The target was a Dabb family protein from a Chloroflexia bacterium.

Target sequence: MVIHTVFFRYRSTATPDQIDEVQSAIAGLVERVPGVGRFQAGGNVSPEAGSHGHGYDWGFVMTFPDLAARDAYIAHPDYSAAAALVEPVVEAAMVFDIGA

Starting binder: SIETYTISELVELAEETGDPALATIAAVAQFAAEEFGFSENATVTIERDEDGEVVHARLRPSDDDDDQ

Backbone model:
């Protein structure tokens, strides 16, 4: 099993409507792309967030049965469409894959 | 660029640099290692883009955890 974890830091120019669109697009991938097991997302509630520099604002977790399924998700056209919405809104994205 | 650290090395590096990306990766790696029973020799591979920003990390058990 792969635990696919992604963290976003939004651009200072990102509007609430743009952020909502990005988050909705990510959540929509769960319903449209086969192979996604579990999904959970939320804002960074850590008190340490932003204390010495830029942290991350929002993150999500998806589970996949293996790396091949995770790679197929990244290759899916709907993923590419969501990534295009992410690009102008998100300043930095970090992907953390956990093999379990 | 691609660099690999043990979890202990990554914790120390995050503290020395104050880099919030490394701190986040180290915290998640420590939690996952405890949850899945990886040893302290488990490693994290860090991938950075051409601007030096961390874009991907991967936690793996150590090579000594193989099935032999």
């Amino acid at each position: 099993m792969v635990i696919h974890t992604v963290f976003f830091r939004y651009r200072s120019t990102a509007t609430p409507d743009q952020i909502d669109e990005v988050q909705s697009a990510i959540a929509g991938l769960v319903e449209r792309v086969p192979g996604v097991g579990r999904f959970q997302a939320g804002g960074n509630v850590s008190p340490e967030a932003g204390s010495h520099g830029h942290g991350y604002d929002w993150g999500f977790v998806m589970t996949f049965p293996d790396l091949a399924a995770r790679d197929a998700y990244i290759a899916h056209p709907d993923y590419s469409a969501a990534a295009a919405l992410v690009e102008p809104v998100v300043e930095a994205a970090m992907v953390f894959d956990i093999g379990a | 660029s691609i660099e690999t650290y043990t979890i202990s090395e990554l914790v120390e590096l995050a503290e020395e640099t104050g880099d919030p990306a490394l701190a986040t990766i180290a915290a998640v790696a420590q939690f996952a290692a405890e949850e899945f029973g990886f040893s302290e020799n488990a490693t994290v591979t860090i991938e950075r883009d051409e601007d030096g920003e961390v874009v991907h990390a991967r936690l793996r058990p150590s090579d000594d955890d193989d099935d032999q």

All structures and binding effects here were computed, not measured, and may be mistaken.

The first variant combined P20Q and A21V, A29I in the binder's second helix, and V55M in its third strand. Computed binding went down. Neither it nor its parent, the starting design, could be placed reliably on the target, so no contact explained the drop.

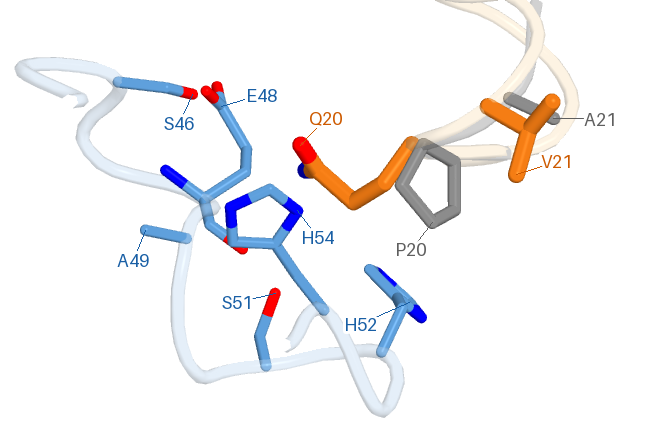
P20Q and A21V near target Ser46, Glu48, His52 and His54, with the old binder laid onto the new pose, old side chains gray, new ones orange and target residues blue. Each close-up shows one of several predicted models, with close polar atoms joined by dashes; the text follows the consensus of the predictions, so the two can differ.

V28K, also in the second helix, was predicted to diminish binding. A charged lysine may have suited the position less than a nonpolar valine, but the binder's placement remained too uncertain to tell.

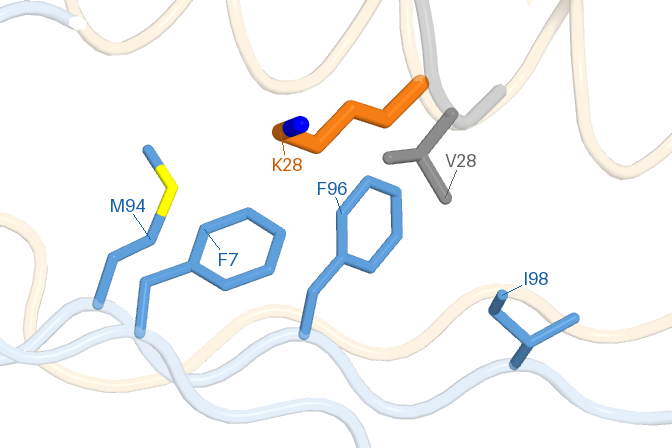
V28K with target Phe7, Met94, Phe96 and Ile98.

With V28L, the loop replacement F38L, and H56S and R58Y in the third strand, predicted affinity was lower. No dependable interface emerged, and the four effects could not be separated.

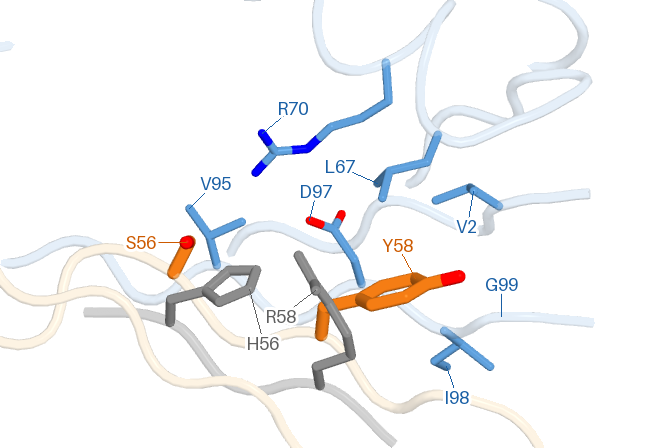
R58Y and H56S with target Arg70, Val95, Asp97 and Ile98.

R58T alone left computed binding essentially unchanged. Trading a long, charged side chain for a short, polar one did not settle the binder on the target.

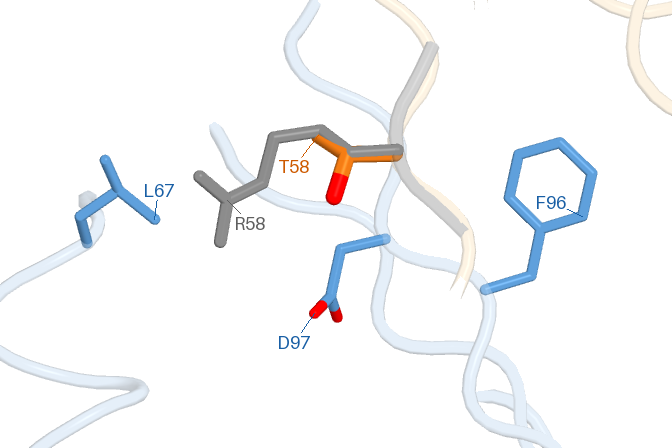
R58T with target Leu67, Phe96 and Asp97.

The pair A29V and F36V was inferior by the score. It added bulk at one helix position and removed an aromatic ring at another, with no trustworthy contacts to show which mattered.

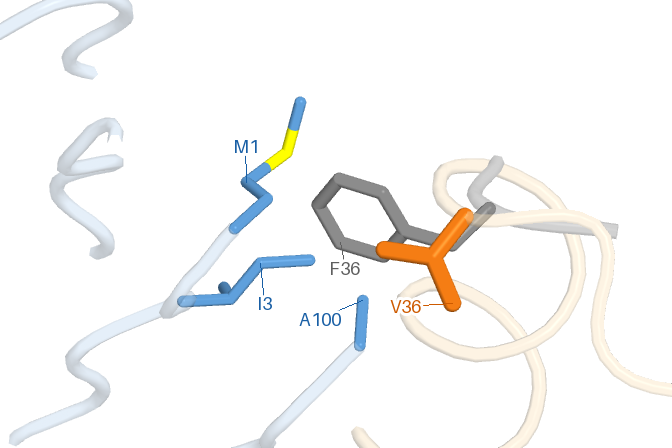
F36V with target Met1, Ile3 and Ala100, the old binder laid onto the new pose.

V28L by itself made no real difference to predicted affinity, and the pose stayed uncertain. Leucine was tolerated where lysine had not been, suggesting a preference for a nonpolar side chain.

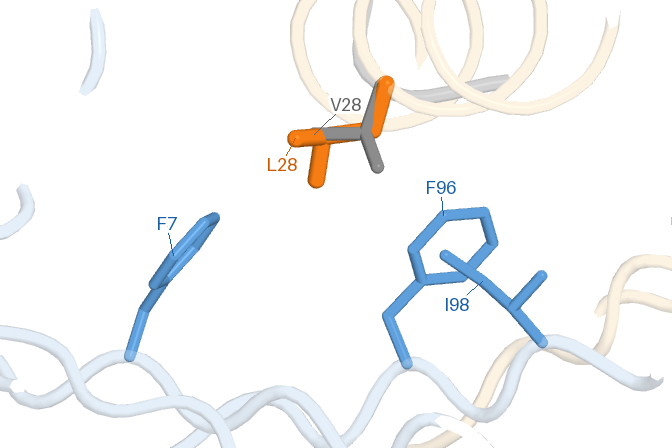
V28L with target Phe7, Phe96 and Ile98.

Computed binding fell with P20E, A29G, A32R and A57L. Glycine can destabilize a helix, and two new charges came with it, but without a reliable complex these were only possible causes.

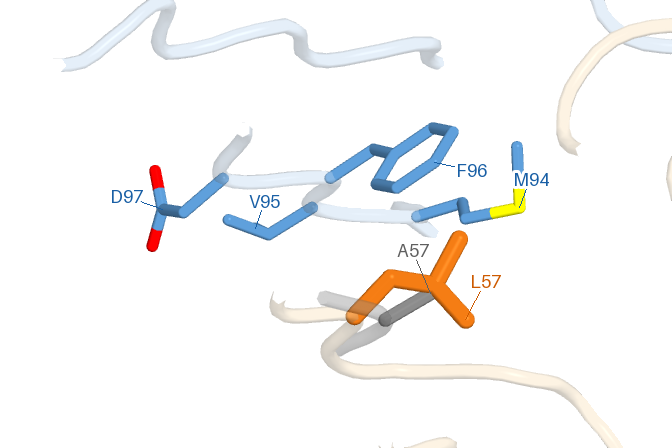
A57L with target Met94, Val95, Phe96 and Asp97.

A57Y was predicted to weaken binding. The third strand may have had little room for a ring here, though the placement was again too doubtful to confirm it. The starting design remained the parent.

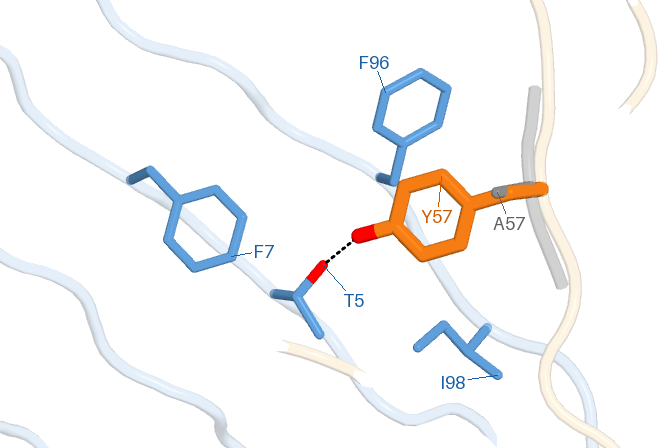
A57Y with target Thr5, Phe7, Phe96 and Ile98, the old binder laid onto the new pose.

F31W, in the second helix, raised predicted affinity sharply. Where the parent had lacked a convincing pose, this variant had one, with binder Trp31 resting against target Ile3. The broader indole ring probably covered that nonpolar strand residue better than phenylalanine could, helping to fix the binder's orientation. This variant became the parent.

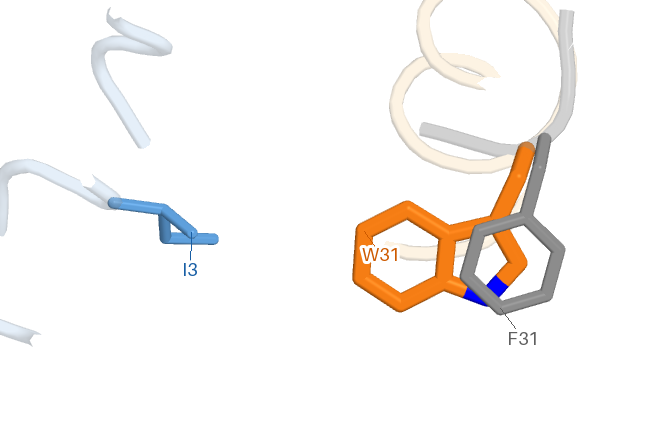
F31W with target Ile3.

When H56S was made on that parent, computed binding dropped steeply. Binder His56 had lain against target Val95 and hydrogen-bonded to target Asp97, and with serine the whole pose became unreliable. Serine was probably too short to provide both contacts, so the histidine stayed.

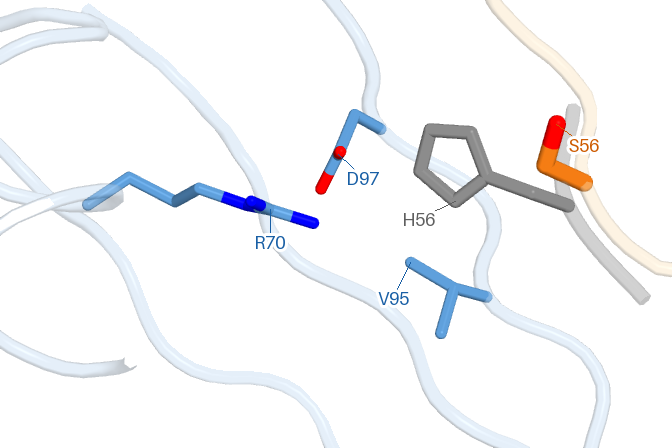
H56S with target Arg70, Val95 and Asp97.

R58T, tried again with Trp31 present, was predicted to boost binding. Arginine and threonine both only grazed target Phe96 and Asp97, so contacts did not explain the gain. Threonine's preference for strands may have helped once the binder had a defined pose. The replacement was carried forward.

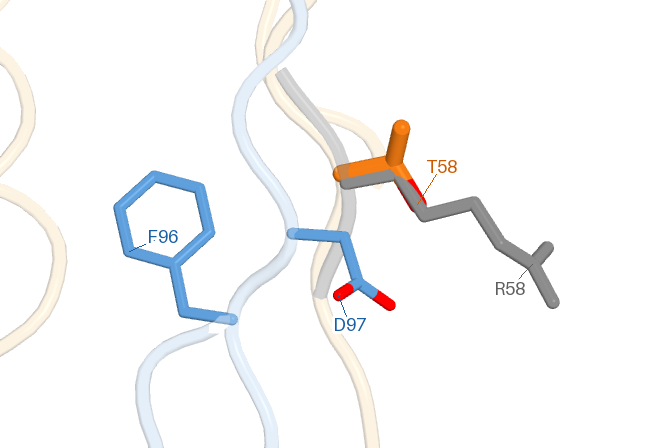
R58T with target Phe96 and Asp97.

H56Y left predicted affinity about level. Like histidine, the tyrosine touched target Val95 and hydrogen-bonded to Asp97, and it also leaned against that aspartate. Either ring with a polar group apparently did what serine could not. The parent was unchanged.

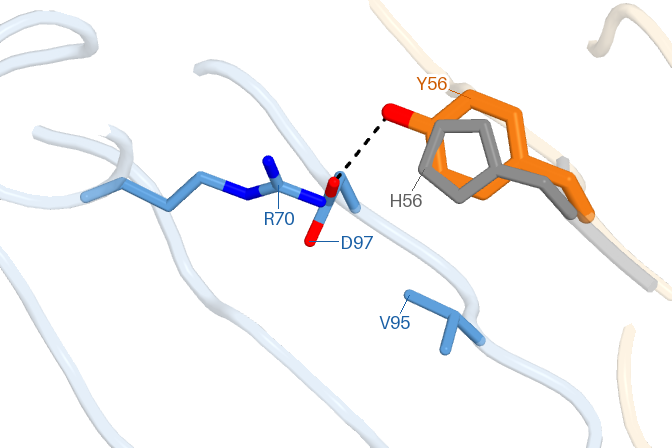
H56Y with target Arg70, Val95 and Asp97.

Pairing T24I with H56Y made computed binding go up. Binder Ile24, in the second helix, met the same target residues as the threonine had: Phe7, Tyr56 and Met94. Binder Tyr56 made the contacts seen in the previous variant. Elsewhere, binder Ala21 gained contact with target Met94, and binder Glu53 formed a salt bridge with target Arg9.

Since H56Y alone had been neutral, T24I was the likely source of the gain, although it was not tested without the tyrosine. Removing a hydroxyl and adding hydrocarbon plausibly suited this patch of aromatic rings and methionine. Both replacements entered the parent.

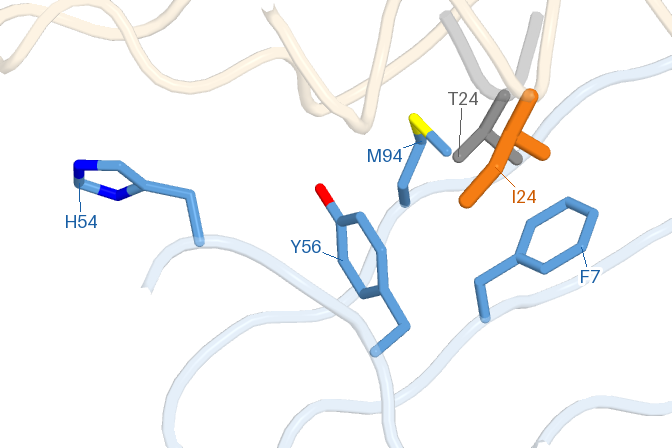
T24I with target Phe7, His54, Tyr56 and Met94.

F36W with F38L was far inferior by the score. Binder Phe36, in the second helix, had touched target Met1, Ile3 and Ala100, and tryptophan exchanged Met1 for Ile98. In the following loop, Phe38 had covered target Ile98 and Ala100, whereas leucine only brushed Gly99.

The loss spread along the helix, as binder Ala29, Trp31 and Ala32 parted from target Phe96, Ile3 and Ile98, respectively. The larger ring may have pushed the helix away, or the smaller leucine may have left it unsupported. Both phenylalanines were retained.

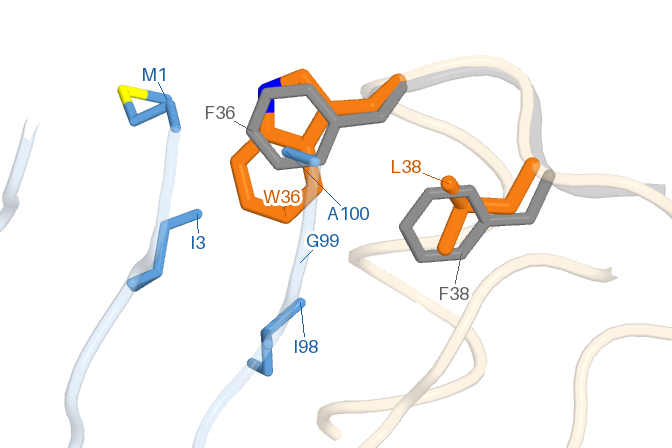
F36W and F38L with target Met1, Ile3, Ile98, Gly99 and Ala100.

Predicted affinity was higher with I25L, V55I, S62E and D67L. Binder Leu25, in the second helix, sat against target Met94 and Phe96, as isoleucine had. Ile55, in the third strand, preserved the valine's backbone hydrogen bond with target Val95. Loop positions 62 and 67 made no lasting contact with the target before or after.

The contacts therefore did not account for the improvement. Leucine's shape or its stronger helix preference might have contributed, but no replacement was isolated. All four were carried forward.

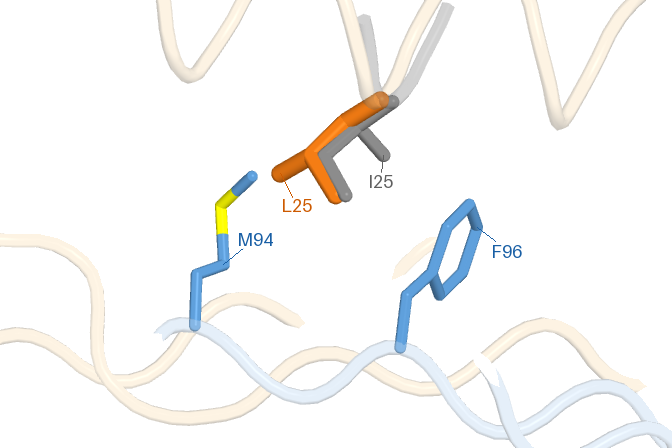
I25L with target Met94 and Phe96.

G18R, A57I, T58V and L59I together were predicted to diminish binding greatly, and the pose lost its reliability. In the parent, binder Ala57 had made backbone hydrogen bonds with target Val95 and Asp97, and Leu59 with Asp97 and Gly99, pairing the two proteins' strands. Both side chains had touched target Phe96, and Leu59 also reached Ile98. Thr58 had made only glancing contact, and Gly18, in a loop, nothing steady.

Isoleucines, which branch next to the backbone, may have crowded this close pairing. That would fit the earlier declines in variants with leucine or tyrosine at position 57, though losing the loop glycine could also have mattered. The parent stood.

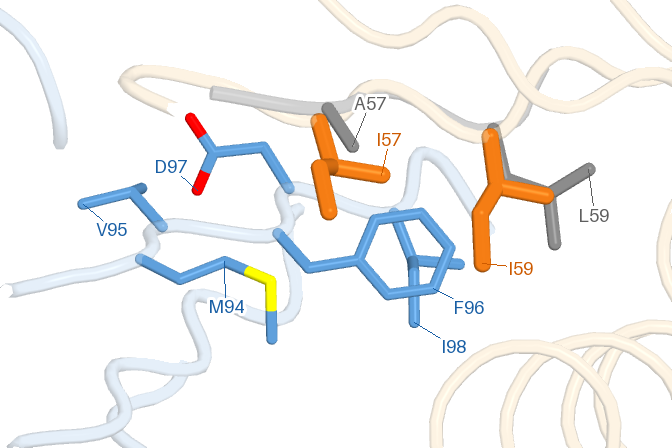
L59I and A57I with target Met94 through Ile98, the variant laid onto the earlier design's pose.

Computed binding went far down with A21I, I24T, L25A and T58L, and the binder could no longer be placed with confidence. In the parent, binder Ala21 had contacted target Tyr56 and Met94, Ile24 had contacted both of those plus Phe7, and Leu25 had contacted Met94 and Phe96. The variant added bulk at the first position, restored a hydroxyl at the second and shortened the third, which probably spoiled the fit around Met94. An effect of T58L, at the fringe of the interface, could not be excluded.

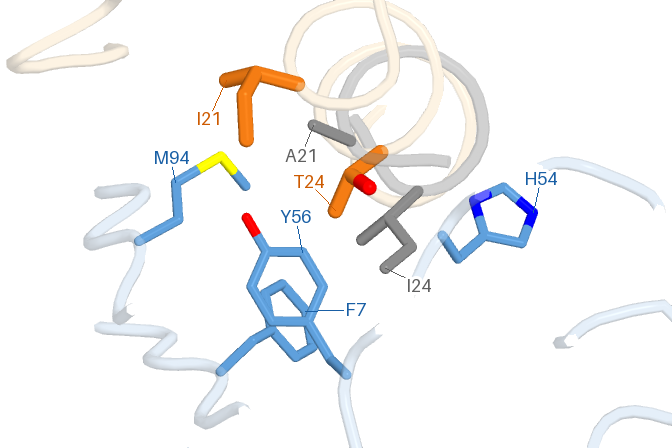
I24T and A21I with target Phe7, His54, Tyr56 and Met94.

The best design overall carried T24I, I25L, F31W, V55I, H56Y, R58T, S62E and D67L. Its predicted binding was far stronger than that of the start, and its interface was modelled with confidence.

Final binder: SIETYTISELVELAEETGDPALAILAAVAQWAAEEFGFSENATVTIERDEDGEVIYATLRPEDDDDLQ

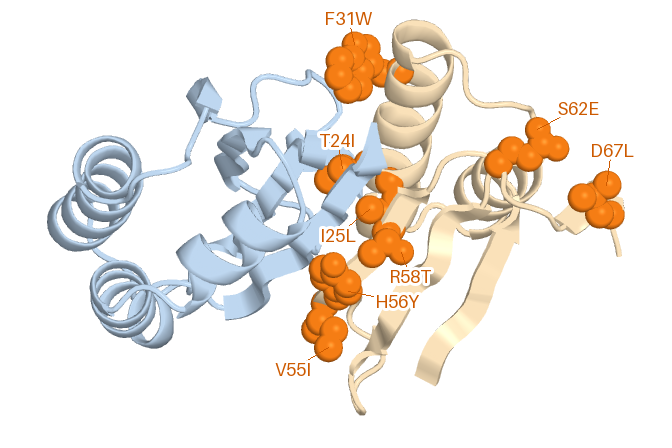
The whole final complex, with the target pale blue, the binder pale orange and side chains that differ from the start as orange spheres.

The predictions favored a binder that paired a strand with the target's C-terminal strand and laid a helix over the neighboring nonpolar surface. Binder Ile55, Ala57 and Leu59 supplied backbone hydrogen bonds to target Val95, Asp97 and Gly99. Position 56 did best with histidine or tyrosine, able to reach both Val95 and Asp97. Threonine was preferred to arginine at 58, and Glu53 added a salt bridge to target Arg9.

On the helix, the clearest preference was tryptophan at 31, against target Ile3. Nonpolar Ile24 and Leu25 covered the patch formed by target Phe7, Tyr56, Met94 and Phe96. Alanines at 21, 29 and 32 and valine at 28 completed that face, while Phe36 and Phe38 together met target Met1, Ile3, Ile98 and Ala100.

The predictions argued against serine at 56, lysine at 28, a large side chain at 57 and replacing both phenylalanines at once. Enlarging the helix alanines or reducing the side chains at 24 and 25 also looked unfavorable, although that evidence came from variants with several replacements.